The target was the beta subunit of a C-deglycosylation enzyme from Micrococcales, or possibly one domain of it. The site was made mostly of loops, with an adjoining stretch of strand, and the binder was a helical miniprotein of 75 residues. All structures and outcomes here were computed predictions, with no experiments to check them.

Target sequence: MLASQIIEPGTLVATNDRVSVSVRMPWYRSLPLSSLTGIALSIDGVDVPRESITWKTTDGGSYLLDELAPRHDKWWFVLDSARIEGDLPDLPHGTEYEVHVHIGLHIPYLPVGEGFITIEEQDKKTMEMQMAL

Starting binder: MSIEEIEEELEKIFEEELHDELFGDPNGPPSPSEIEKLLAVLSKLKTDYGLSDKEASDVFVKTLMKVFRKRFPNR

Structure prediction before any mutation:
Amino acid sequence: MLASQIIEPGTLVATNDRVSVSVRMPWYRSLPLSSLTGIALSIDGVDVPRESITWKTTDGGSYLLDELAPRHDKWWFVLDSARIEGDLPDLPHGTEYEVHVHIGLHIPYLPVGEGFITIEEQDKKTMEMQMAL
Amino acid sequence: MSIEEIEEELEKIFEEELHDELFGDPNGPPSPSEIEKLLAVLSKLKTDYGLSDKEASDVFVKTLMKVFRKRFPNR
């Protein structure tokens, strides 16, 4: 079983009751955002509400999860991390937090059966929360 | 044939027969020739080894990423 390497260490940031973290592509090639099939984020076991989660691209774009399906024109690049950000209702007490990320993707050029090759990956990392004011 | 034996065979295929084409420019889609070779491997998993769609998908992704990470450990 291969170790998951999605969460970039040291990238957990809190701003204005939102939390964000950088994530790496779990495929060997870049994919359009329309390839994302699922995203979940939790901090110390507290789920960030799915409807609050935004995907942020390096060009400054910001997309709700429900906006991703038609985005064939925006990409998640292997050489650049993306950020996922969402509501954290109360900041947990402490200096280190366990970040848990789940990413689902389909590979649009690799059909199999009635669907596509899929990636379902999880990652957990503990790191300090950076406070941005 | 066990899943472990299939994974070992697939790893060899990726390392020795497809590796130069698999590991081109990561920021673009694969070439049509690369896609054709990847699809041929998927077909082999289903037709020659009798894997289900799910089993083929899982072993394909797992093994390809294992080979890629061994070749490029800093990516």

At the start, the binder's loop around Pro26 and Asn27 lay against the target's Arg29, Ser30 and Phe77 to Leu79. Its second helix covered the target's Tyr109 to Pro111, and its third ran across Val112, Ile117 to Ile119, Trp27 and Tyr28. This design served as the current lead until a step improved on it.

The first step put lysine in place of Ser57, in the binder's third helix, and predicted affinity turned out lower. Serine had hydrogen bonded to the backbone of the target's Thr118, whereas lysine rested against the target's Ile117. A long, charged side chain probably suited this greasy neighbor poorly, and the replacement was dropped.

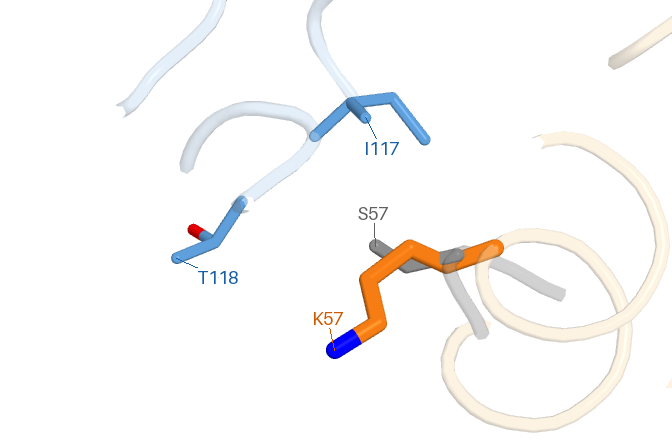
Lysine in place of Ser57 near the target's Ile117 and Thr118, with the old side chain gray, the new one orange and target residues blue. These views use one predicted model apiece and draw its polar contacts as dashes; the text goes by what most predictions agree on, which may be fewer bonds.

Aspartate in place of the same Ser57 sharply reduced predicted binding. It too gave up the hydrogen bond and leaned on the target's Ile117, while binder contacts with the target's Leu79, Pro111 and Val112 disappeared. Since both charges fared poorly, a small, neutral residue seemed the better fit, and serine stayed.

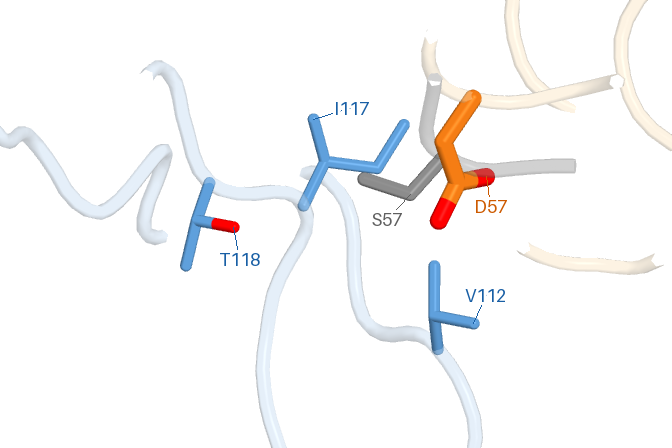
Aspartate in place of Ser57, with the target's Val112, Ile117 and Thr118.

Aspartate in place of Gly28, in the binder's loop, was predicted to be favorable, and this design became the current lead. Both residues bonded to the target's Arg29 through their backbone, and the contacts gained nearby had also appeared in the weaker lysine variant, so the contacts did not explain the gain. Replacing a flexible glycine may have steadied the loop.

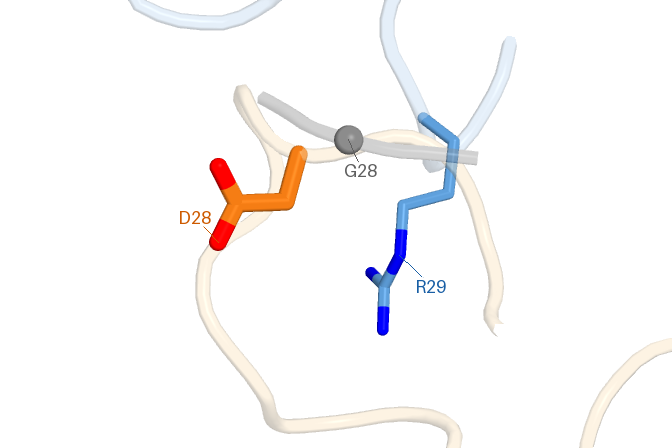
Aspartate in place of Gly28, beside the target's Arg29.

The variant with histidine in place of Arg75, the binder's C-terminal residue, was about level with the current lead in predicted binding. Arginine had rested on the target's Leu79 but sat near a like charge, the target's Arg24. Histidine only grazed these and the target's Gln5, so lost packing may have offset any relief from repulsion. It was not adopted.

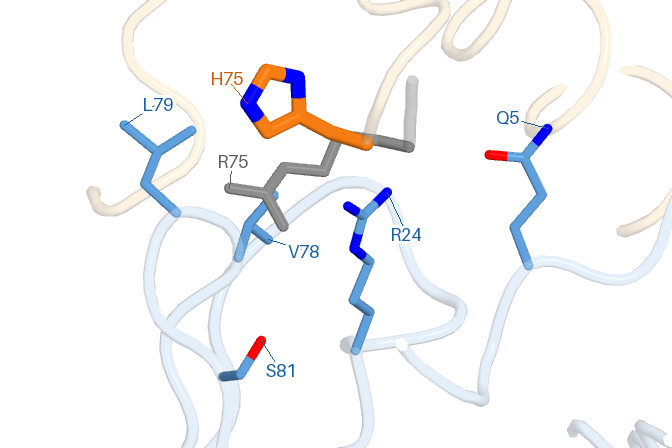
Histidine in place of Arg75, with the target's Gln5, Arg24, Val78 and Leu79.

Predicted affinity with alanine in place of Arg75 was also essentially unchanged. Alanine made only glancing contact with the target's Arg24, Val78 and Leu79, suggesting that this side chain contributed little overall in the current lead. Arginine remained.

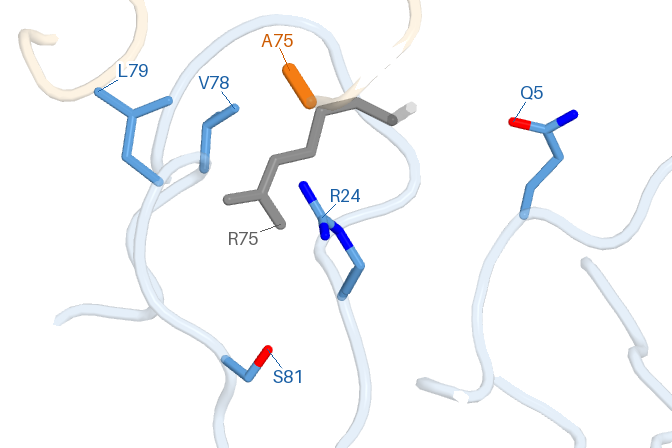
Alanine in place of Arg75, near the target's Arg24, Val78 and Leu79.

Together, arginine in place of Leu22, tyrosine in place of Lys46 and lysine in place of Arg69 greatly reduced modelled binding. Leu22 had packed against the target's Tyr28, but arginine merely brushed the target's Leu79. Tyr46 reached the target's Val112 and bonded to its Gly113 backbone, while position 69 stayed peripheral. The binder shifted, and its Pro26 lost its backbone bonds to the target's Ser30. That disruption may have outweighed the new contacts, and the set was discarded.

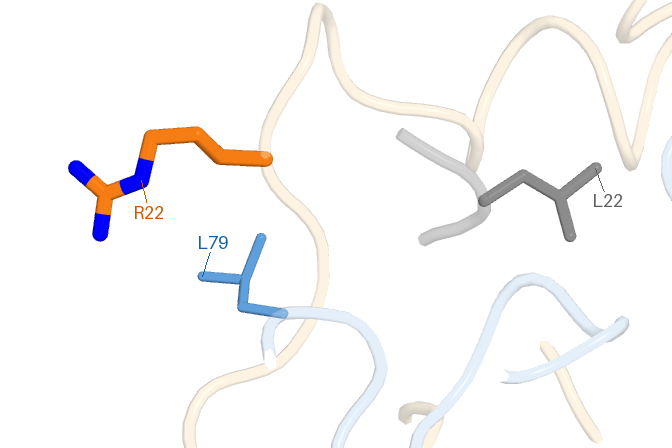
Arginine in place of Leu22 near the target's Leu79, with the old binder overlaid on the new pose.

The combination of methionine in place of Leu22, isoleucine in place of Asn27 and leucine in place of Val61 was computed to be unfavorable. Methionine largely let go of the target's Tyr28. Isoleucine kept contact with the target's Phe77 but lost asparagine's hydrogen bonds to Ser30 and to the Val78 and Leu79 backbone, the latter beyond any hydrocarbon side chain. Leu61 added packing on the target's Ile117, apparently too little to compensate. None was kept.

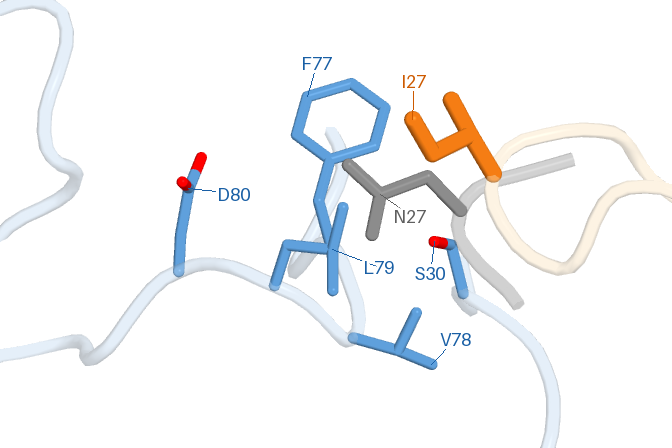
Isoleucine in place of Asn27, with the target's Ser30, Phe77, Val78 and Leu79.

The variant with isoleucine in place of Asn27 and tyrosine in place of Pro30 was predicted to bind far more weakly than the current lead. Tyrosine packed on the target's Arg29 and Tyr109 as proline had, but isoleucine found no lasting contact, and the binder's Pro26 lost a backbone bond to the target's Ser30. Removing both a polar anchor and a rigid proline may have loosened the loop. The pair was set aside.

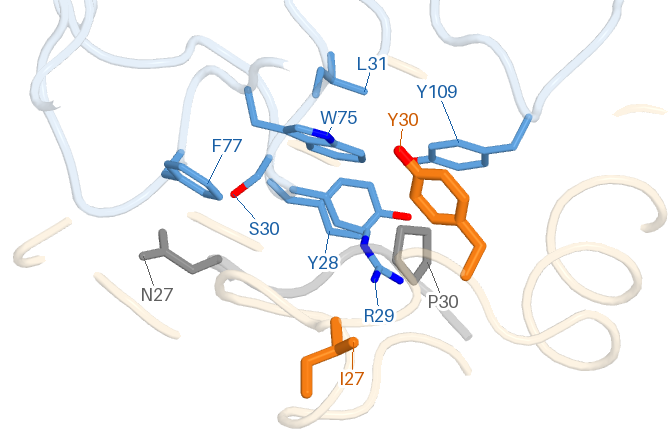
Tyrosine in place of Pro30 and isoleucine in place of Asn27, with the target's Arg29, Ser30, Phe77 and Tyr109.

With glutamine in place of Asn27, glutamine in place of Glu34 and methionine in place of Leu64, predicted affinity came out far lower. Gln27 preserved asparagine's contacts, and Met64 still lay on the target's Trp27 and Tyr28. The visible loss was in the second helix, where Glu34 had hydrogen bonded to the target's Tyr28 and formed a salt bridge with its Arg29, and neutral glutamine did neither. This was the likeliest cause, though it was not tested alone. The current lead stood.

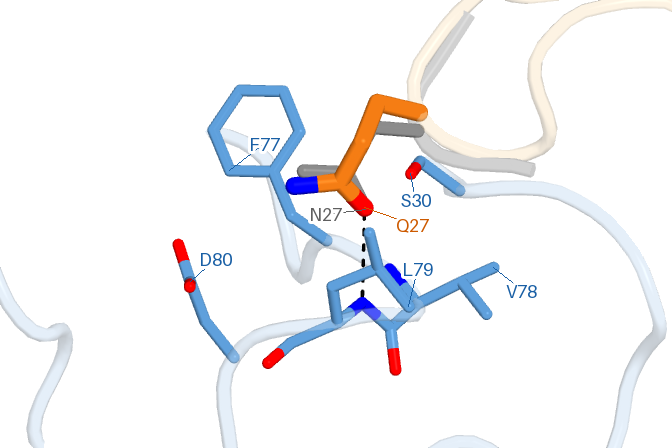
Glutamine in place of Asn27, beside the target's Ser30 and Phe77 to Asp80.

In this binder, glycine in place of Pro30 reduced predicted binding. The proline ring had packed against the target's Arg29 and Tyr109, while glycine, with no side chain, scarcely met Arg29. The binder's Asn27 also lost its backbone bond to the target's Ser30. Proline probably supplied both packing and stiffness, and it was retained.

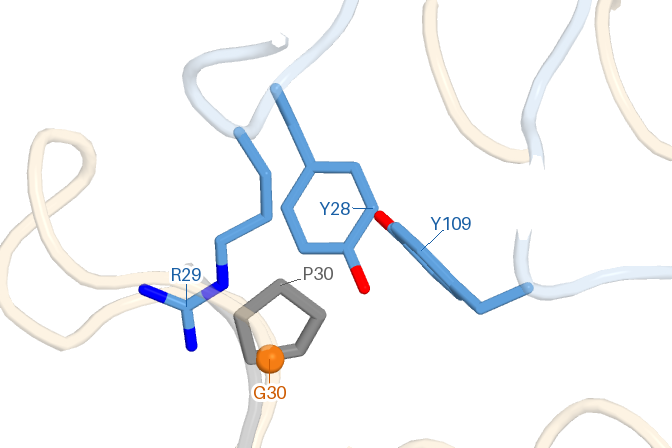
Glycine in place of Pro30, with the target's Tyr28, Arg29 and Tyr109.

Leucine in place of Asp28, valine in place of Phe60 and glutamine in place of Asn74 were jointly unfavorable in the prediction. Positions 28 and 74 kept their backbone bonds to the target's Arg29 and Arg24, respectively. Phe60 had reached from the third helix to the target's Leu110, and the shorter valine made no consistent contact, which plausibly accounted for the decline. These replacements were not carried forward.

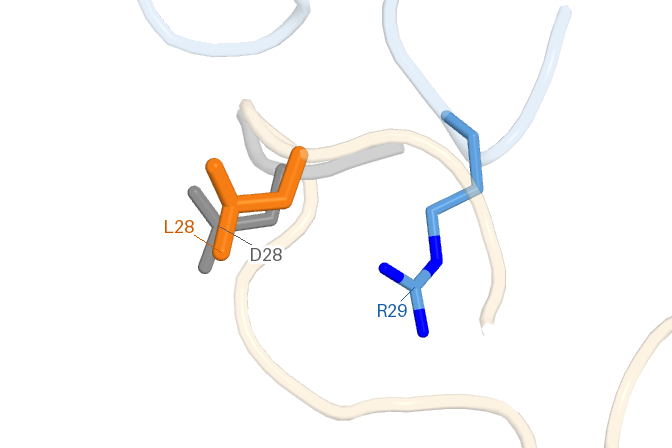
Leucine in place of Asp28, next to the target's Arg29.

The variant with phenylalanine in place of Leu64 and lysine in place of Arg69 was predicted to be a stronger binder, and it became the current lead. Phenylalanine took over leucine's packing on the target's Trp27 and Tyr28, offering a ring to these aromatic residues. Arg69 had only skimmed the target's Pro26, whereas lysine hydrogen bonded to the target's Ser4 and formed a salt bridge with its Glu121. Either replacement could have helped, and Lys69 had already appeared in a much weaker combination without these contacts.

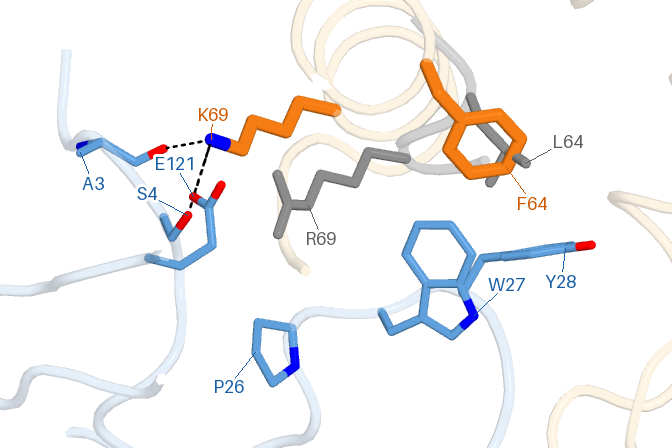
Lysine in place of Arg69 and phenylalanine in place of Leu64, with the target's Ser4, Trp27, Tyr28 and Glu121.

Modelled affinity following glutamate in place of Asn27 stayed about the same. Glutamate lost the bonds to the target's Ser30 and Val78, yet still packed on Phe77 and Leu79 and bonded to the Leu79 backbone. A polar side chain preserving part of the network seemed sufficient, but with no gain, asparagine stayed.

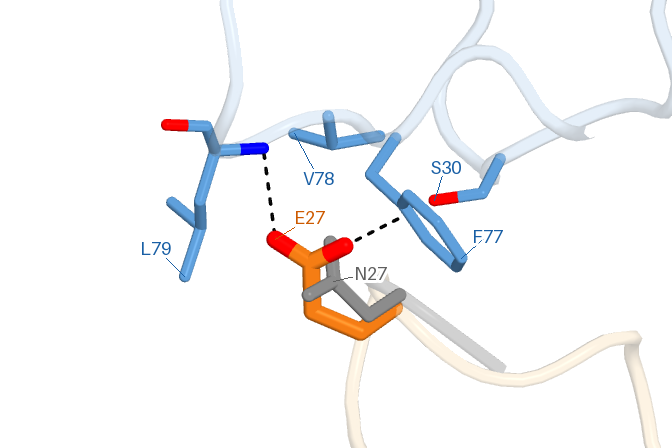
Glutamate in place of Asn27, with the target's Ser30, Phe77, Val78 and Leu79.

Phenylalanine in place of His19, isoleucine in place of Pro26 and glutamine in place of Phe68 together boosted predicted binding, and all three entered the current lead. Histidine in the first helix had made no stable contact, while Phe19 packed on the target's Tyr28. Gln68 still lay against the target's Trp27 and Tyr28, and its amide added bonds to the target's backbone at Pro26 and Tyr28. Ile26 kept proline's packing on the target's Val78 and Leu79 but lost the bonds to Ser30. The binder's Pro29 also met the target's Trp75. The gains apparently outweighed the lost loop bonds, though no single replacement could be credited.

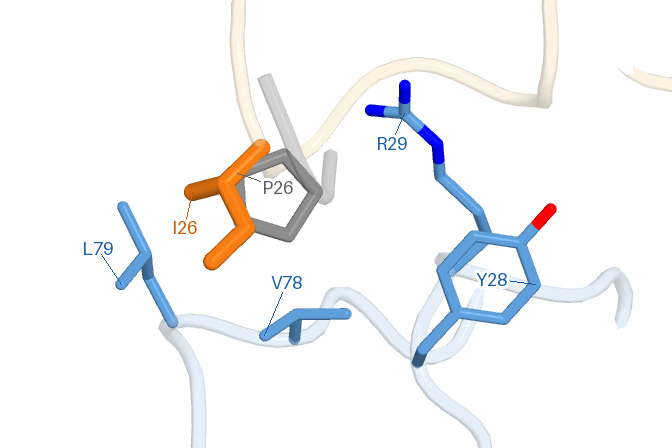
Isoleucine in place of Pro26, with the target's Tyr28, Arg29, Val78 and Leu79.

Tyrosine in place of Leu39 with isoleucine in place of Met65 had an unfavorable predicted effect. In the second helix, tyrosine exchanged leucine's contact with the target's Leu110 for one with Pro111. In the third, isoleucine still touched the target's Trp27 and Ile119 but no longer reached Glu121. A bulkier ring and a shorter, branched chain may each have fitted less well, so both original residues stayed.

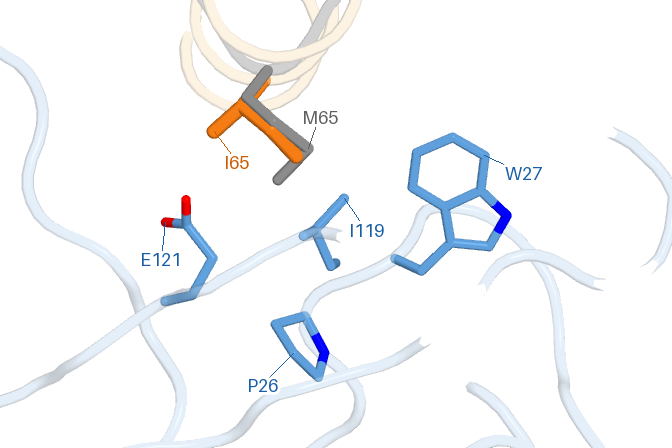
Isoleucine in place of Met65, near the target's Trp27, Ile119 and Glu121.

The variant with aspartate in place of Phe19 and tyrosine in place of Phe64 was expected to bind much more weakly than the current lead. Aspartate lost phenylalanine's contact with the target's Tyr28, and Tyr64 kept that contact but left the target's Trp27. The binder moved, regaining loop bonds to the target's Ser30 while losing packing on Gly113 and Ile117. Adding polarity around the aromatic patch probably did the harm, and neither replacement was kept.

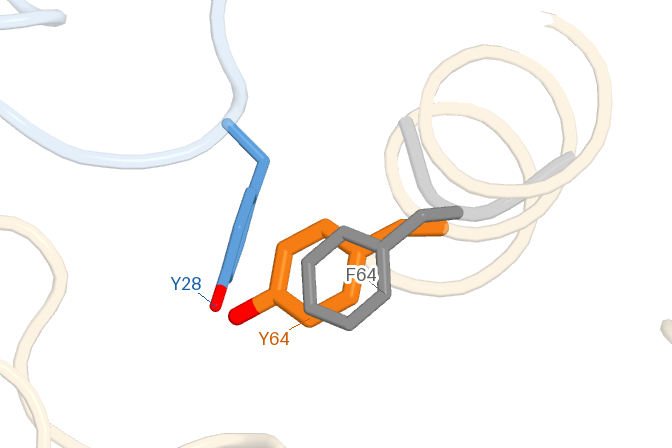
Tyrosine in place of Phe64 beside the target's Tyr28, with the old binder overlaid on the new pose.

Predicted affinity with isoleucine in place of Phe23, methionine in place of Gln68 and tryptophan in place of Arg75 was far lower. Position 23 went from marginal contact to nothing steady. Gln68 had bonded to the target's backbone at Pro26 and Tyr28, and Arg75 had by now come to do so at Trp27 and Tyr28. Their replacements packed in that area without those bonds, and the binder's Phe19 left the target's Tyr28. Packing seemed a poor substitute for hydrogen bonding to this backbone, and the set was dropped.

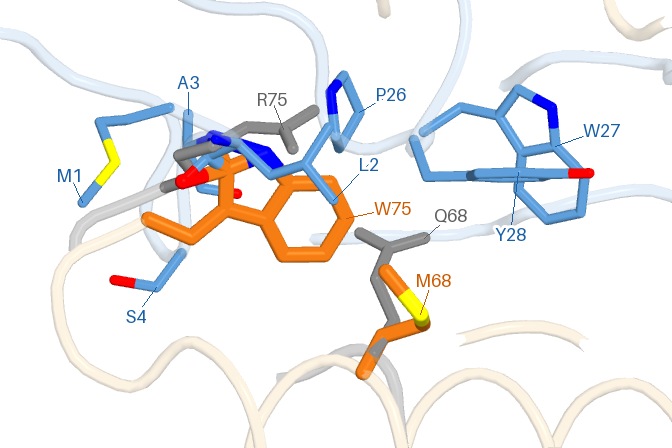
Tryptophan in place of Arg75 and methionine in place of Gln68, with the target's Pro26, Trp27 and Tyr28.

In this binder, leucine in place of Asp28 did not appreciably alter predicted binding. Aspartate now only grazed the target's Arg29 and Ser30, and leucine bonded to Arg29 through its backbone. A negative charge thus appeared unnecessary here, which also pointed away from Leu28 as the cause of the earlier decline alongside Val60 and Gln74. Aspartate was retained.

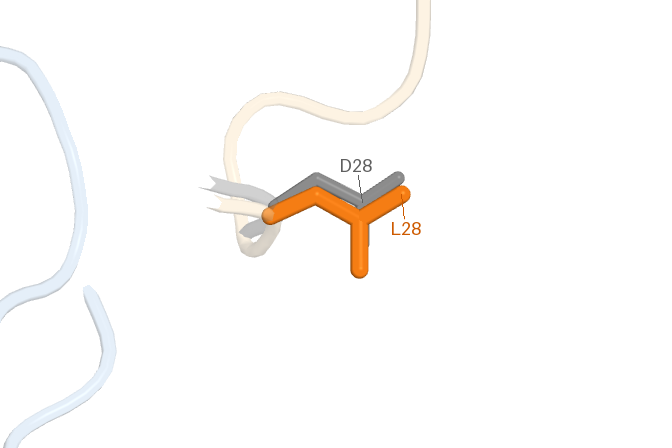
Leucine in place of Asp28, with no target residue near enough to be drawn.

The best design overall carried Phe19, Ile26, Asp28, Phe64, Gln68 and Lys69. It was predicted to bind far better than the starting design, and its interface was modelled with confidence.

Final binder: MSIEEIEEELEKIFEEELFDELFGDINDPPSPSEIEKLLAVLSKLKTDYGLSDKEASDVFVKTFMKVQKKRFPNR

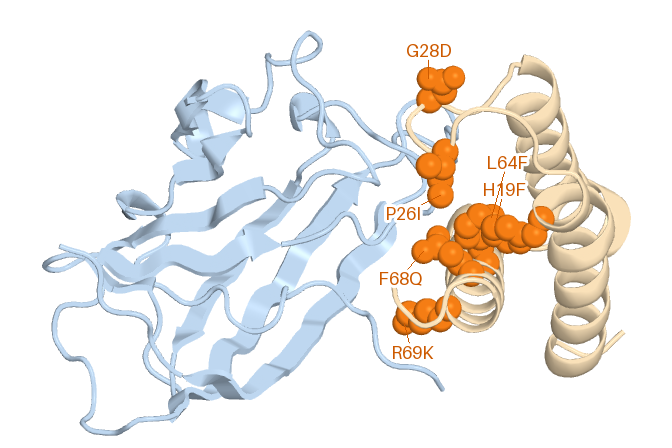
The whole final complex, with the target pale blue, the binder pale orange and side chains that differ from the start as orange spheres.

The predictions favored a binder that surrounded the target's Trp27 and Tyr28 with nonpolar side chains, here Phe19, Leu22, Phe64 and Met65, while Gln68 and Arg75 hydrogen bonded to the nearby target backbone. They also favored covering the target's Leu110 and Ile117 with hydrophobic residues such as Leu39 and Phe60. Charges fitted where they had partners: the binder's Glu34 at the target's Arg29, and its Lys69 at the target's Glu121. Much of this rested on combined replacements and remained an inference.

Single replacements favored a small, neutral serine at binder position 57, proline at 30 and something other than glycine at 28. Position 27 accepted asparagine or glutamate, both able to bond to the target's Leu79 backbone. The predictions argued against charge at 57 and glycine at 30 and, less directly, against hydrophobic residues at 27 or 68, a neutral residue at 34, a short side chain at 60, and added polarity at 19 and 64.